# Reading a minibinder's interface with a MOSC domain protein

The target is a MOSC domain-containing protein from Pseudomonadota. Its binding site is a patch of helices and loops where exposed leucines and a methionine lie among charged side chains.

Target sequence: MSGRLGGIARHDRPRGAVETLDHVSVSRELGVRGDLRGAIRPGKSGRRQVSLIEAESWQAALAALQLSADQWLPWHVRRANLLVEGIRLPREAGKVIAIGSTLRIETTCECDPCSRMDEILPGLKLALMLDWRGGVLGRVLTDGEIAIGDEVRIEE

Starting minibinder, 70 residues: NRPGANDTPAYAAERRSLTKQMEFYNLKLTKHPKYASYLARFYRIEKYGAYLKDAEAFVAELENAVKASQ

Folding the sequences together gives this model.
Amino acid sequence: MSGRLGGIARHDRPRGAVETLDHVSVSRELGVRGDLRGAIRPGKSGRRQVSLIEAESWQAALAALQLSADQWLPWHVRRANLLVEGIRLPREAGKVIAIGSTLRIETTCECDPCSRMDEILPGLKLALMLDWRGGVLGRVLTDGEIAIGDEVRIEE
Amino acid sequence: NRPGANDTPAYAAERRSLTKQMEFYNLKLTKHPKYASYLARFYRIEKYGAYLKDAEAFVAELENAVKASQ
């Protein structure tokens, strides 16, 4: 009942290009290092600090759109921070996602797709609405260094 | 999505079937002038937990819109 970290992405400015990484530091203060939304502003809860998407959810969204191979979109078009593979993330707040040896992320809410998804591809917003396909948001509980291939599991 | 008062396996299966039908027909209508309103209605049904009959009515409306566009 464990999955694997399949991708890491960040962007350092609004509408900026997405950078994919093989490894990154993640902390309570800064979230995914270098990510625009990682730092928690004073007086804010950090509800949107880190975003995670299941590879299977992304694949299901693209399948619903019946895309051909030449229309395929990489997962980071969603602009999520972390791609997880082979695990179902909790669809509720207050659960703990463990990645690698020390990183712990508490789930906060669904990452609802926005209208920009339809600017990328008509129907993409709708295809991401079901079953939290658009992702899970969380905040960092325990700092960690993570790399592609790290184990992902849900702690009770 | 809200759990319904009839949250049985049969109800859940029917709800999932209607959800797939709403998705299927809605995605054929992405260029329809009313797509934004169809998307908003889909969101309300899926996120705020309408009665099963509301989903059935929406499926019928979507299906008719698809047929009218052919």
């Amino acid at each position: 009942m464990s999955g694997r970290l399949g991708g890491i992405a960040r962007h350092d400015r609004p509408r900026g290009a997405v950078e994919t990484l093989d490894h990154v530091s993640v902390s309570r203060e800064l979230g995914v290092r270098g990510d625009l939304r990682g730092a928690i502003r004073p007086g804010k809860s950090g509800r949107r600090q880190v975003s995670l998407i299941e590879a299977e959810s992304w694949q299901a969204a693209l399948a619903a759109l019946q895309l051909s191979a030449d229309q395929w979109l990489p997962w980071h078009v969603r602009r999520a921070n972390l791609l997880v593979e082979g695990i179902r993330l909790p669809r509720e707040a207050g659960k703990v996602i463990a990645i690698g040896s020390t990183l712990r992320i508490e789930t906060t809410c669904e990452c609802d797709p926005c209208s920009r998804m339809d600017e990328i591809l008509p129907g993409l917003k709708l295809a991401l609405m079901l079953d939290w396909r658009g992702g899970v948001l969380g905040r960092v509980l325990t700092d960690g260094e993570i790399a592609i291939g790290d184990e992902v599991r849900i702690e009770e | 999505n809200r759990p319904g008062a009839n949250d049985t396996p049969a109800y859940a299966a029917e709800r999932r079937s209607l959800t797939k039908q709403m998705e299927f027909y809605n995605l054929k209508l992405t260029k329809h002038p009313k797509y934004a309103s169809y998307l908003a209605r889909f969101y309300r049904i899926e996120k705020y937990g309408a009665y099963l009959k509301d989903a059935e009515a929406f499926v019928a409306e979507l299906e008719n819109a698809v047929k009218a566009s052919q």

Every structure and outcome here comes from computational prediction, and none has been measured.

The starting binder lays two helices across the site. Helix 1 presents T19, E23, N26 and L27, the following loop adds T30, and helix 2 presents L39, F42, Y43, E46 and K47. Most of these gather around the target's L126, M129 and L130. Each step mutates the baseline, meaning the best design so far, and is judged against it.

## Step 1. E23A and T30S

Which word fits the predicted binding of the variant with E23A and T30S: stronger or weaker? Weaker, by a wide margin.

In the baseline, the binder's E23 lies against target L126 and L130 and forms a salt bridge with R133, while the binder's T30 rests on target P122. Both mutations shorten a contacting side chain, and the variant has no reliable modelled placement. This step alone cannot divide the blame, and neither mutation is kept.

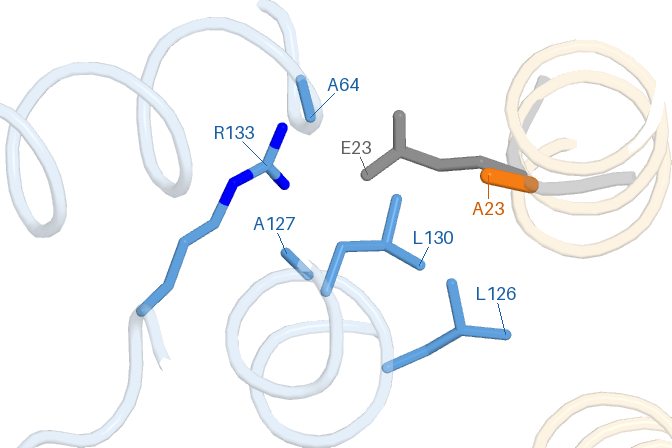
E23A is overlaid on the earlier pose near target L126, L130 and R133, with the old side chain gray, the new one orange and target residues blue. Only one of the repeated predictions is pictured each time, with dashes for its possible hydrogen bonds; the text follows the consensus of the predictions, so the two can differ.

## Step 2. E23A

What is your verdict on E23A alone: a help, a hindrance, or neither for predicted binding? A hindrance.

The loss is plain, though smaller than with T30S included, and the binder's position is again uncertain. Alanine lacks both the charge to pair with target R133 and the reach to cover the neighboring leucines, which probably explains the cost. E23 stays.

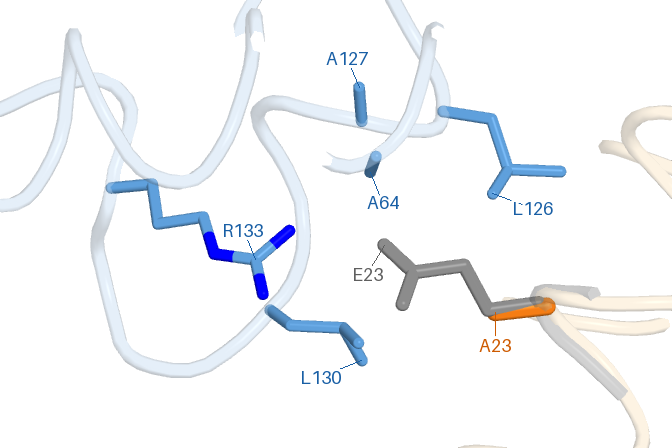
E23A is overlaid on the earlier pose beside target L126, L130 and R133.

## Step 3. Y43R

Briefly, what does Y43R do to modelled binding? It impairs it severely.

The binder's Y43, on helix 2, leans on target M129. Arginine replaces its ring with a flexible, positively charged chain, and no dependable complex emerges. One possible reason is repulsion from the target's nearby K125. The baseline stands.

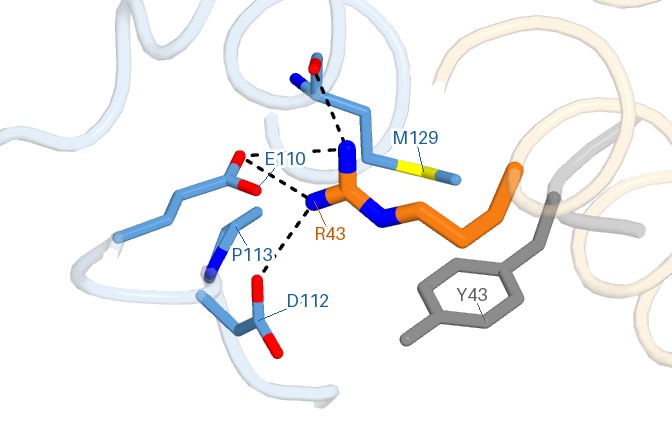
Y43R is shown with target E110, D112, P113 and M129.

## Step 4. E46Q

Does E46Q reduce the binder's predicted affinity? No, it raises it.

Glutamine is about the size of glutamate and keeps this helix 2 position against target L130, so the gain may come from removing a charge beside a nonpolar surface. Neighbors also adjust: the binder's Y43 gains a hydrogen bond to target D112, and its K47 gains a salt bridge to D112 while losing a hydrogen bond to the backbone of M129. E46Q enters the baseline.

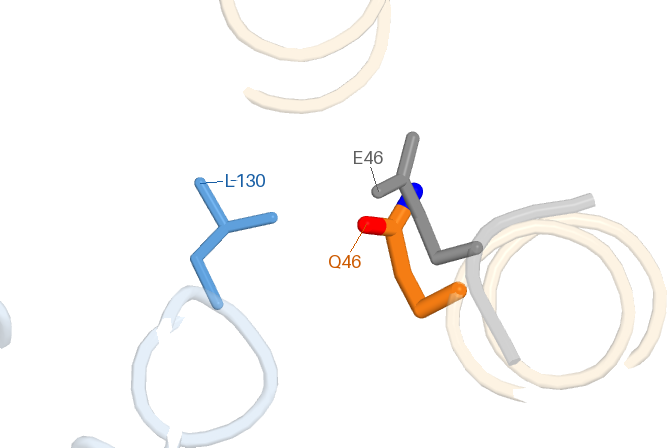
E46Q is shown next to target L130.

## Step 5. N26L

Is binding expected to be stronger or weaker with N26L? Much weaker.

The binder's N26, on helix 1, touches target L126. Leucine might seem a natural partner for another leucine, yet the variant cannot be placed with confidence. Asparagine's compact shape or polar amide may matter, but its contact does not explain so large a loss. N26 remains.

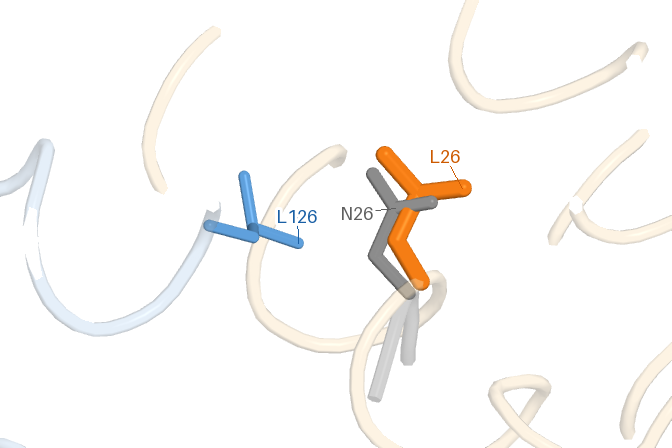
N26L is shown next to target L126.

## Step 6. Y35W and Y43R

Are Y35W and Y43R together a help, a hindrance, or neither for computed binding? A serious hindrance.

In the baseline, the binder's Y35 on helix 2 meets target L126, while its Y43 hydrogen-bonds to D112 and covers M129. The variant finds no convincing position. Y43R was already damaging alone, so this says little about the bulkier tryptophan at position 35. Both mutations are dropped.

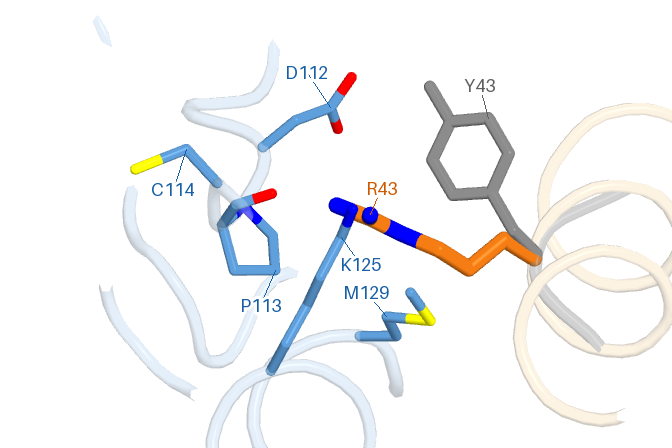
Y43R is overlaid on the earlier pose near target D112, K125 and M129.

## Step 7. L27I

In short, how does L27I affect predicted binding? It impairs it.

The binder's L27, on helix 1, nestles among target A64, L65, G123 and L126. Isoleucine keeps these contacts except for G123, and the binder's Y35 also loses touch with L126. The two side chains are isomers, but isoleucine branches closer to the backbone, suggesting that shape matters here as well as hydrophobicity. L27 is retained.

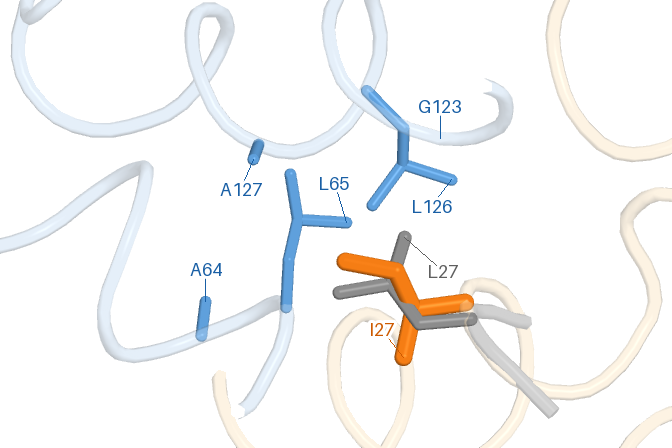
L27I is shown among target A64, L65, G123 and L126.

## Step 8. F24L

Does F24L lower the expected affinity? Yes, sharply.

The binder's F24, on helix 1, makes no consistent contact with the target, yet with leucine there the modelled complex becomes unreliable. The contacts offer no explanation, although the ring might support the binder's own fold. The baseline keeps F24.

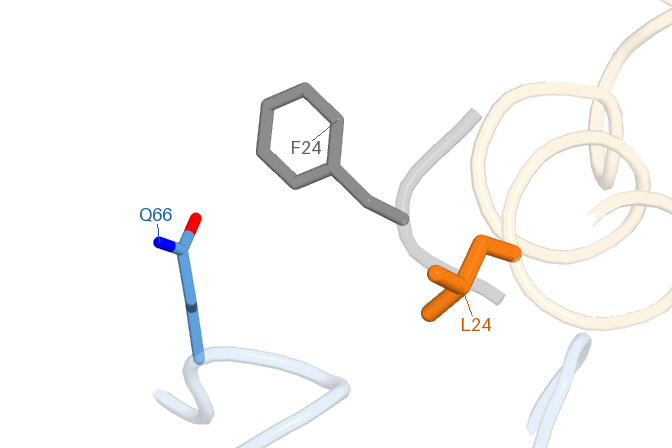
F24L is shown with target Q66.

## Step 9. E23I and L39M

Would you call predicted binding stronger or weaker with E23I and L39M? Far weaker.

Isoleucine at binder position 23 cannot form the salt bridge to target R133. On helix 2, methionine puts a more flexible chain where the binder's L39 sits against target L126 and M129. No trustworthy pose results. The missing charge is a likely contributor, but the effect of L39M cannot be separated out. Neither is carried forward.

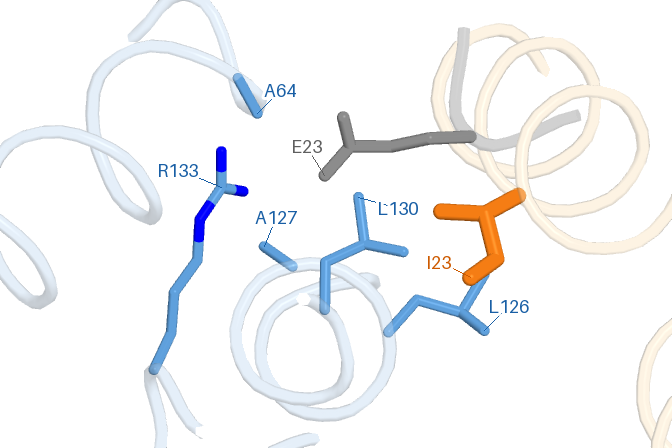
E23I is shown near target L126, L130 and R133.

## Step 10. E23W and Y43I

How would you judge E23W with Y43I: a help, a hindrance, or neither for modelled binding? A large hindrance.

Tryptophan puts a bulky, neutral ring where the binder's E23 pairs with target R133, and isoleucine lacks the hydroxyl that its Y43 offers to target D112. Either loss could contribute to the variant's uncertain placement. The baseline is unchanged.

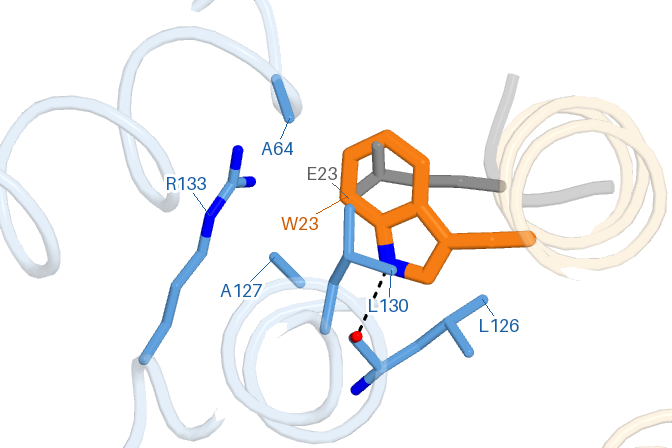
E23W is shown near target L126, L130 and R133.

## Step 11. T19M and Y43E

Briefly, what do T19M and Y43E do to predicted binding? They improve it greatly.

On helix 1, the binder's M19 touches target L130 as threonine did, but with a longer, nonpolar chain. Its E43 stays against target M129 and trades tyrosine's hydrogen bond to D112 for a salt bridge with K125. Elsewhere, the binder's Q46 loses contact with target L130, and its K47 loses a salt bridge to target E110.

Better nonpolar coverage and the new charge pair are both plausible causes, and neither mutation can take sole credit. Both join E46Q in the baseline.

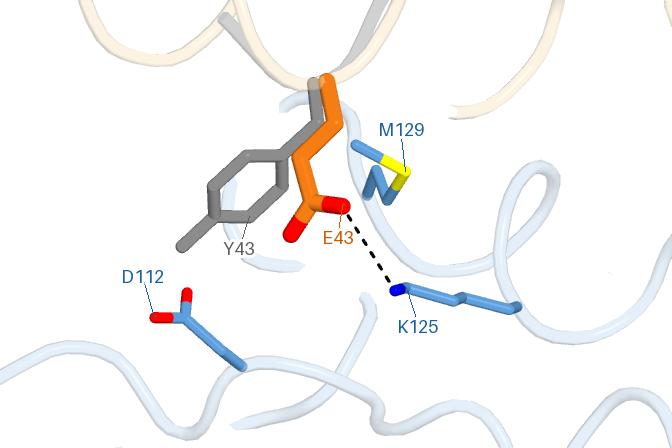
Y43E is shown with target D112, K125 and M129.

## Step 12. T30S

Does T30S alone reduce the computed affinity? Yes, heavily.

The binder's loop residue T30 rests on target P122. Serine keeps the hydroxyl and lacks only a methyl group, yet the binder no longer has a well-defined place on the target. That methyl probably fits against the proline ring or steadies the loop. T30 stays.

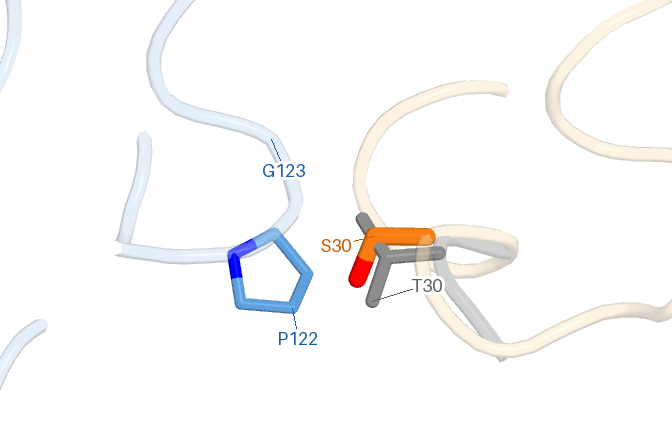
T30S is shown beside target P122 and G123.

## Step 13. Y11Q and Q46E

With Y11Q and Q46E, is predicted binding stronger or weaker? Neither; it is about equal.

Binder position 11, on helix 1, has no lasting target contact with either side chain. The baseline's Q46 hydrogen-bonds to the backbone of target M129, whereas glutamate lies against M129 and approaches the like-charged target E110.

Step 4 would suggest a penalty for restoring glutamate. Y11Q may offset it, or it may matter less in this baseline; the contacts cannot say. Neither mutation is adopted.

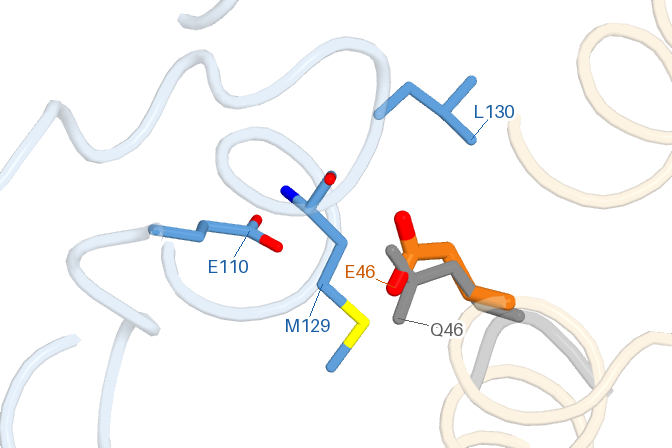
Q46E is shown with target E110, M129 and L130.

## Step 14. Q46I

What is your verdict on Q46I for expected binding: a help, a hindrance, or neither? A help.

The binder gives up glutamine's hydrogen bond to the backbone of target M129, and isoleucine settles against both M129 and L130. Covering these nonpolar side chains appears to be worth more than the polar link. Q46I is carried forward.

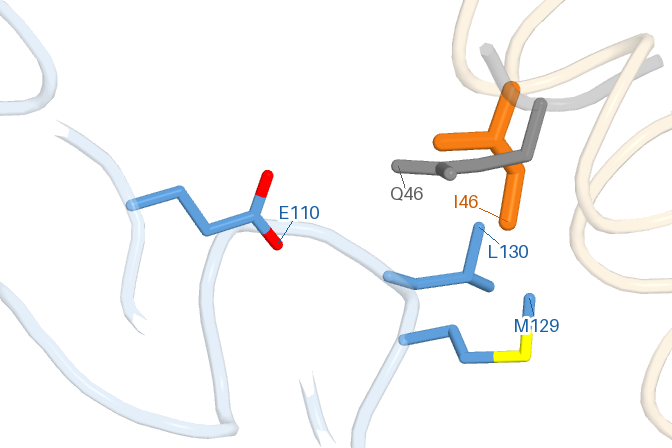
Q46I is shown with target E110, M129 and L130.

## Step 15. E23Y

What does E23Y do to modelled binding? It impairs it badly.

Tyrosine could in principle cover target L126 and L130, but it cannot reproduce the salt bridge from the binder's E23 to R133, and the resulting pose is unreliable. Every variant with a neutral residue here, small or large, has fared worse, which points to the charge. E23 is kept.

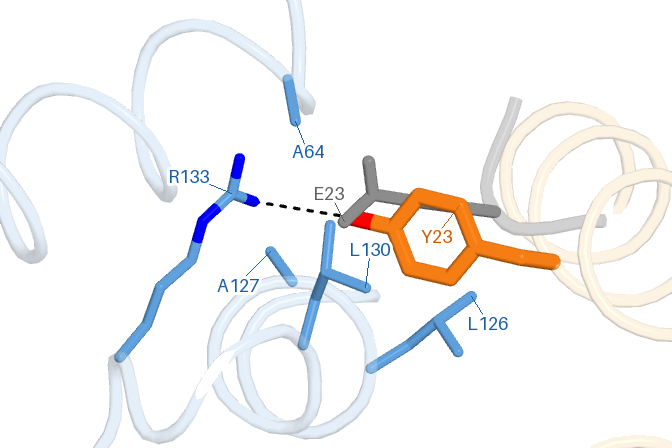
E23Y is shown near target L126, L130 and R133.

## Step 16. N26R

Does N26R reduce the predicted affinity? Yes, by a great deal.

Arginine puts a long, charged chain where the binder's N26 meets target L126, and no credible arrangement emerges. Since leucine also fares poorly, this position may need something small and neutral. The baseline keeps N26.

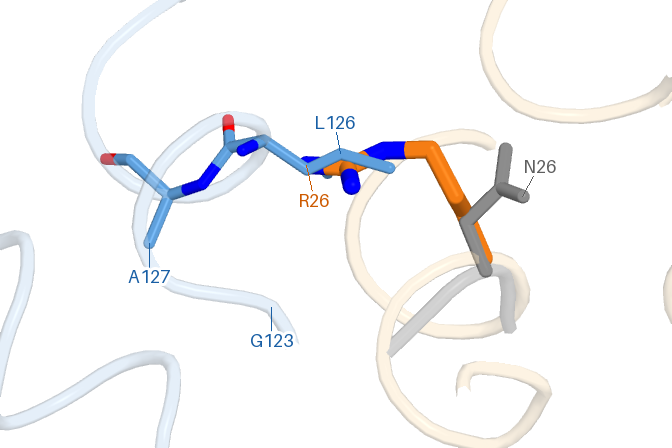
N26R is overlaid on the earlier pose near target G123, L126 and A127.

## The resulting design

The best design in the series is the baseline from step 14, which differs from the start by T19M, Y43E and E46I. Its predicted binding is far better than the start's, and its interface is modelled with confidence.

Final sequence: NRPGANDTPAYAAERRSLMKQMEFYNLKLTKHPKYASYLARFERIIKYGAYLKDAEAFVAELENAVKASQ

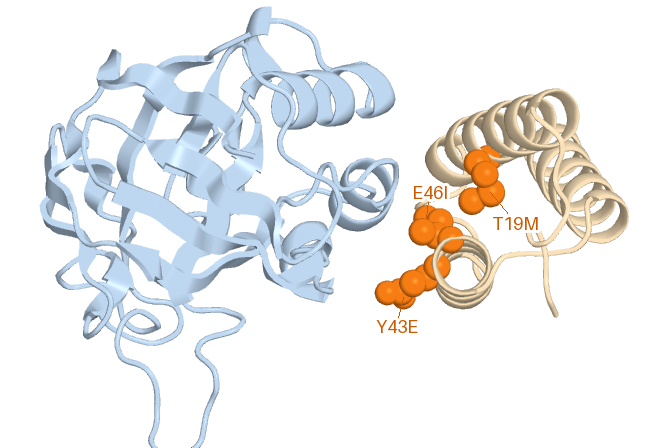
The final complex shows the target in pale blue and the binder in pale orange, with the side chains from T19M, Y43E and E46I as orange spheres.

## What this target wants

The predictions favor a binder that covers the target's L126, M129 and L130 with nonpolar or aromatic side chains, here M19, L27, Y35, L39, F42 and I46. Single mutations support leucine over isoleucine at binder position 27 and isoleucine over glutamine at 46.

Around that center, they favor complementary charges. The binder's E23, paired with target R133, has the clearest support. Its E43 pairs with target K125, though that benefit is seen only alongside M19, and its K47 pairs with target D112.

They also favor keeping the binder's compact N26 beside target L126, its T30 against target P122, and its F24 despite the lack of a steady contact. The changes to avoid, as modelled, are removing the acid at position 23, placing arginine at 26 or 43, trimming T30 to serine, and substituting leucine at 24 or 26.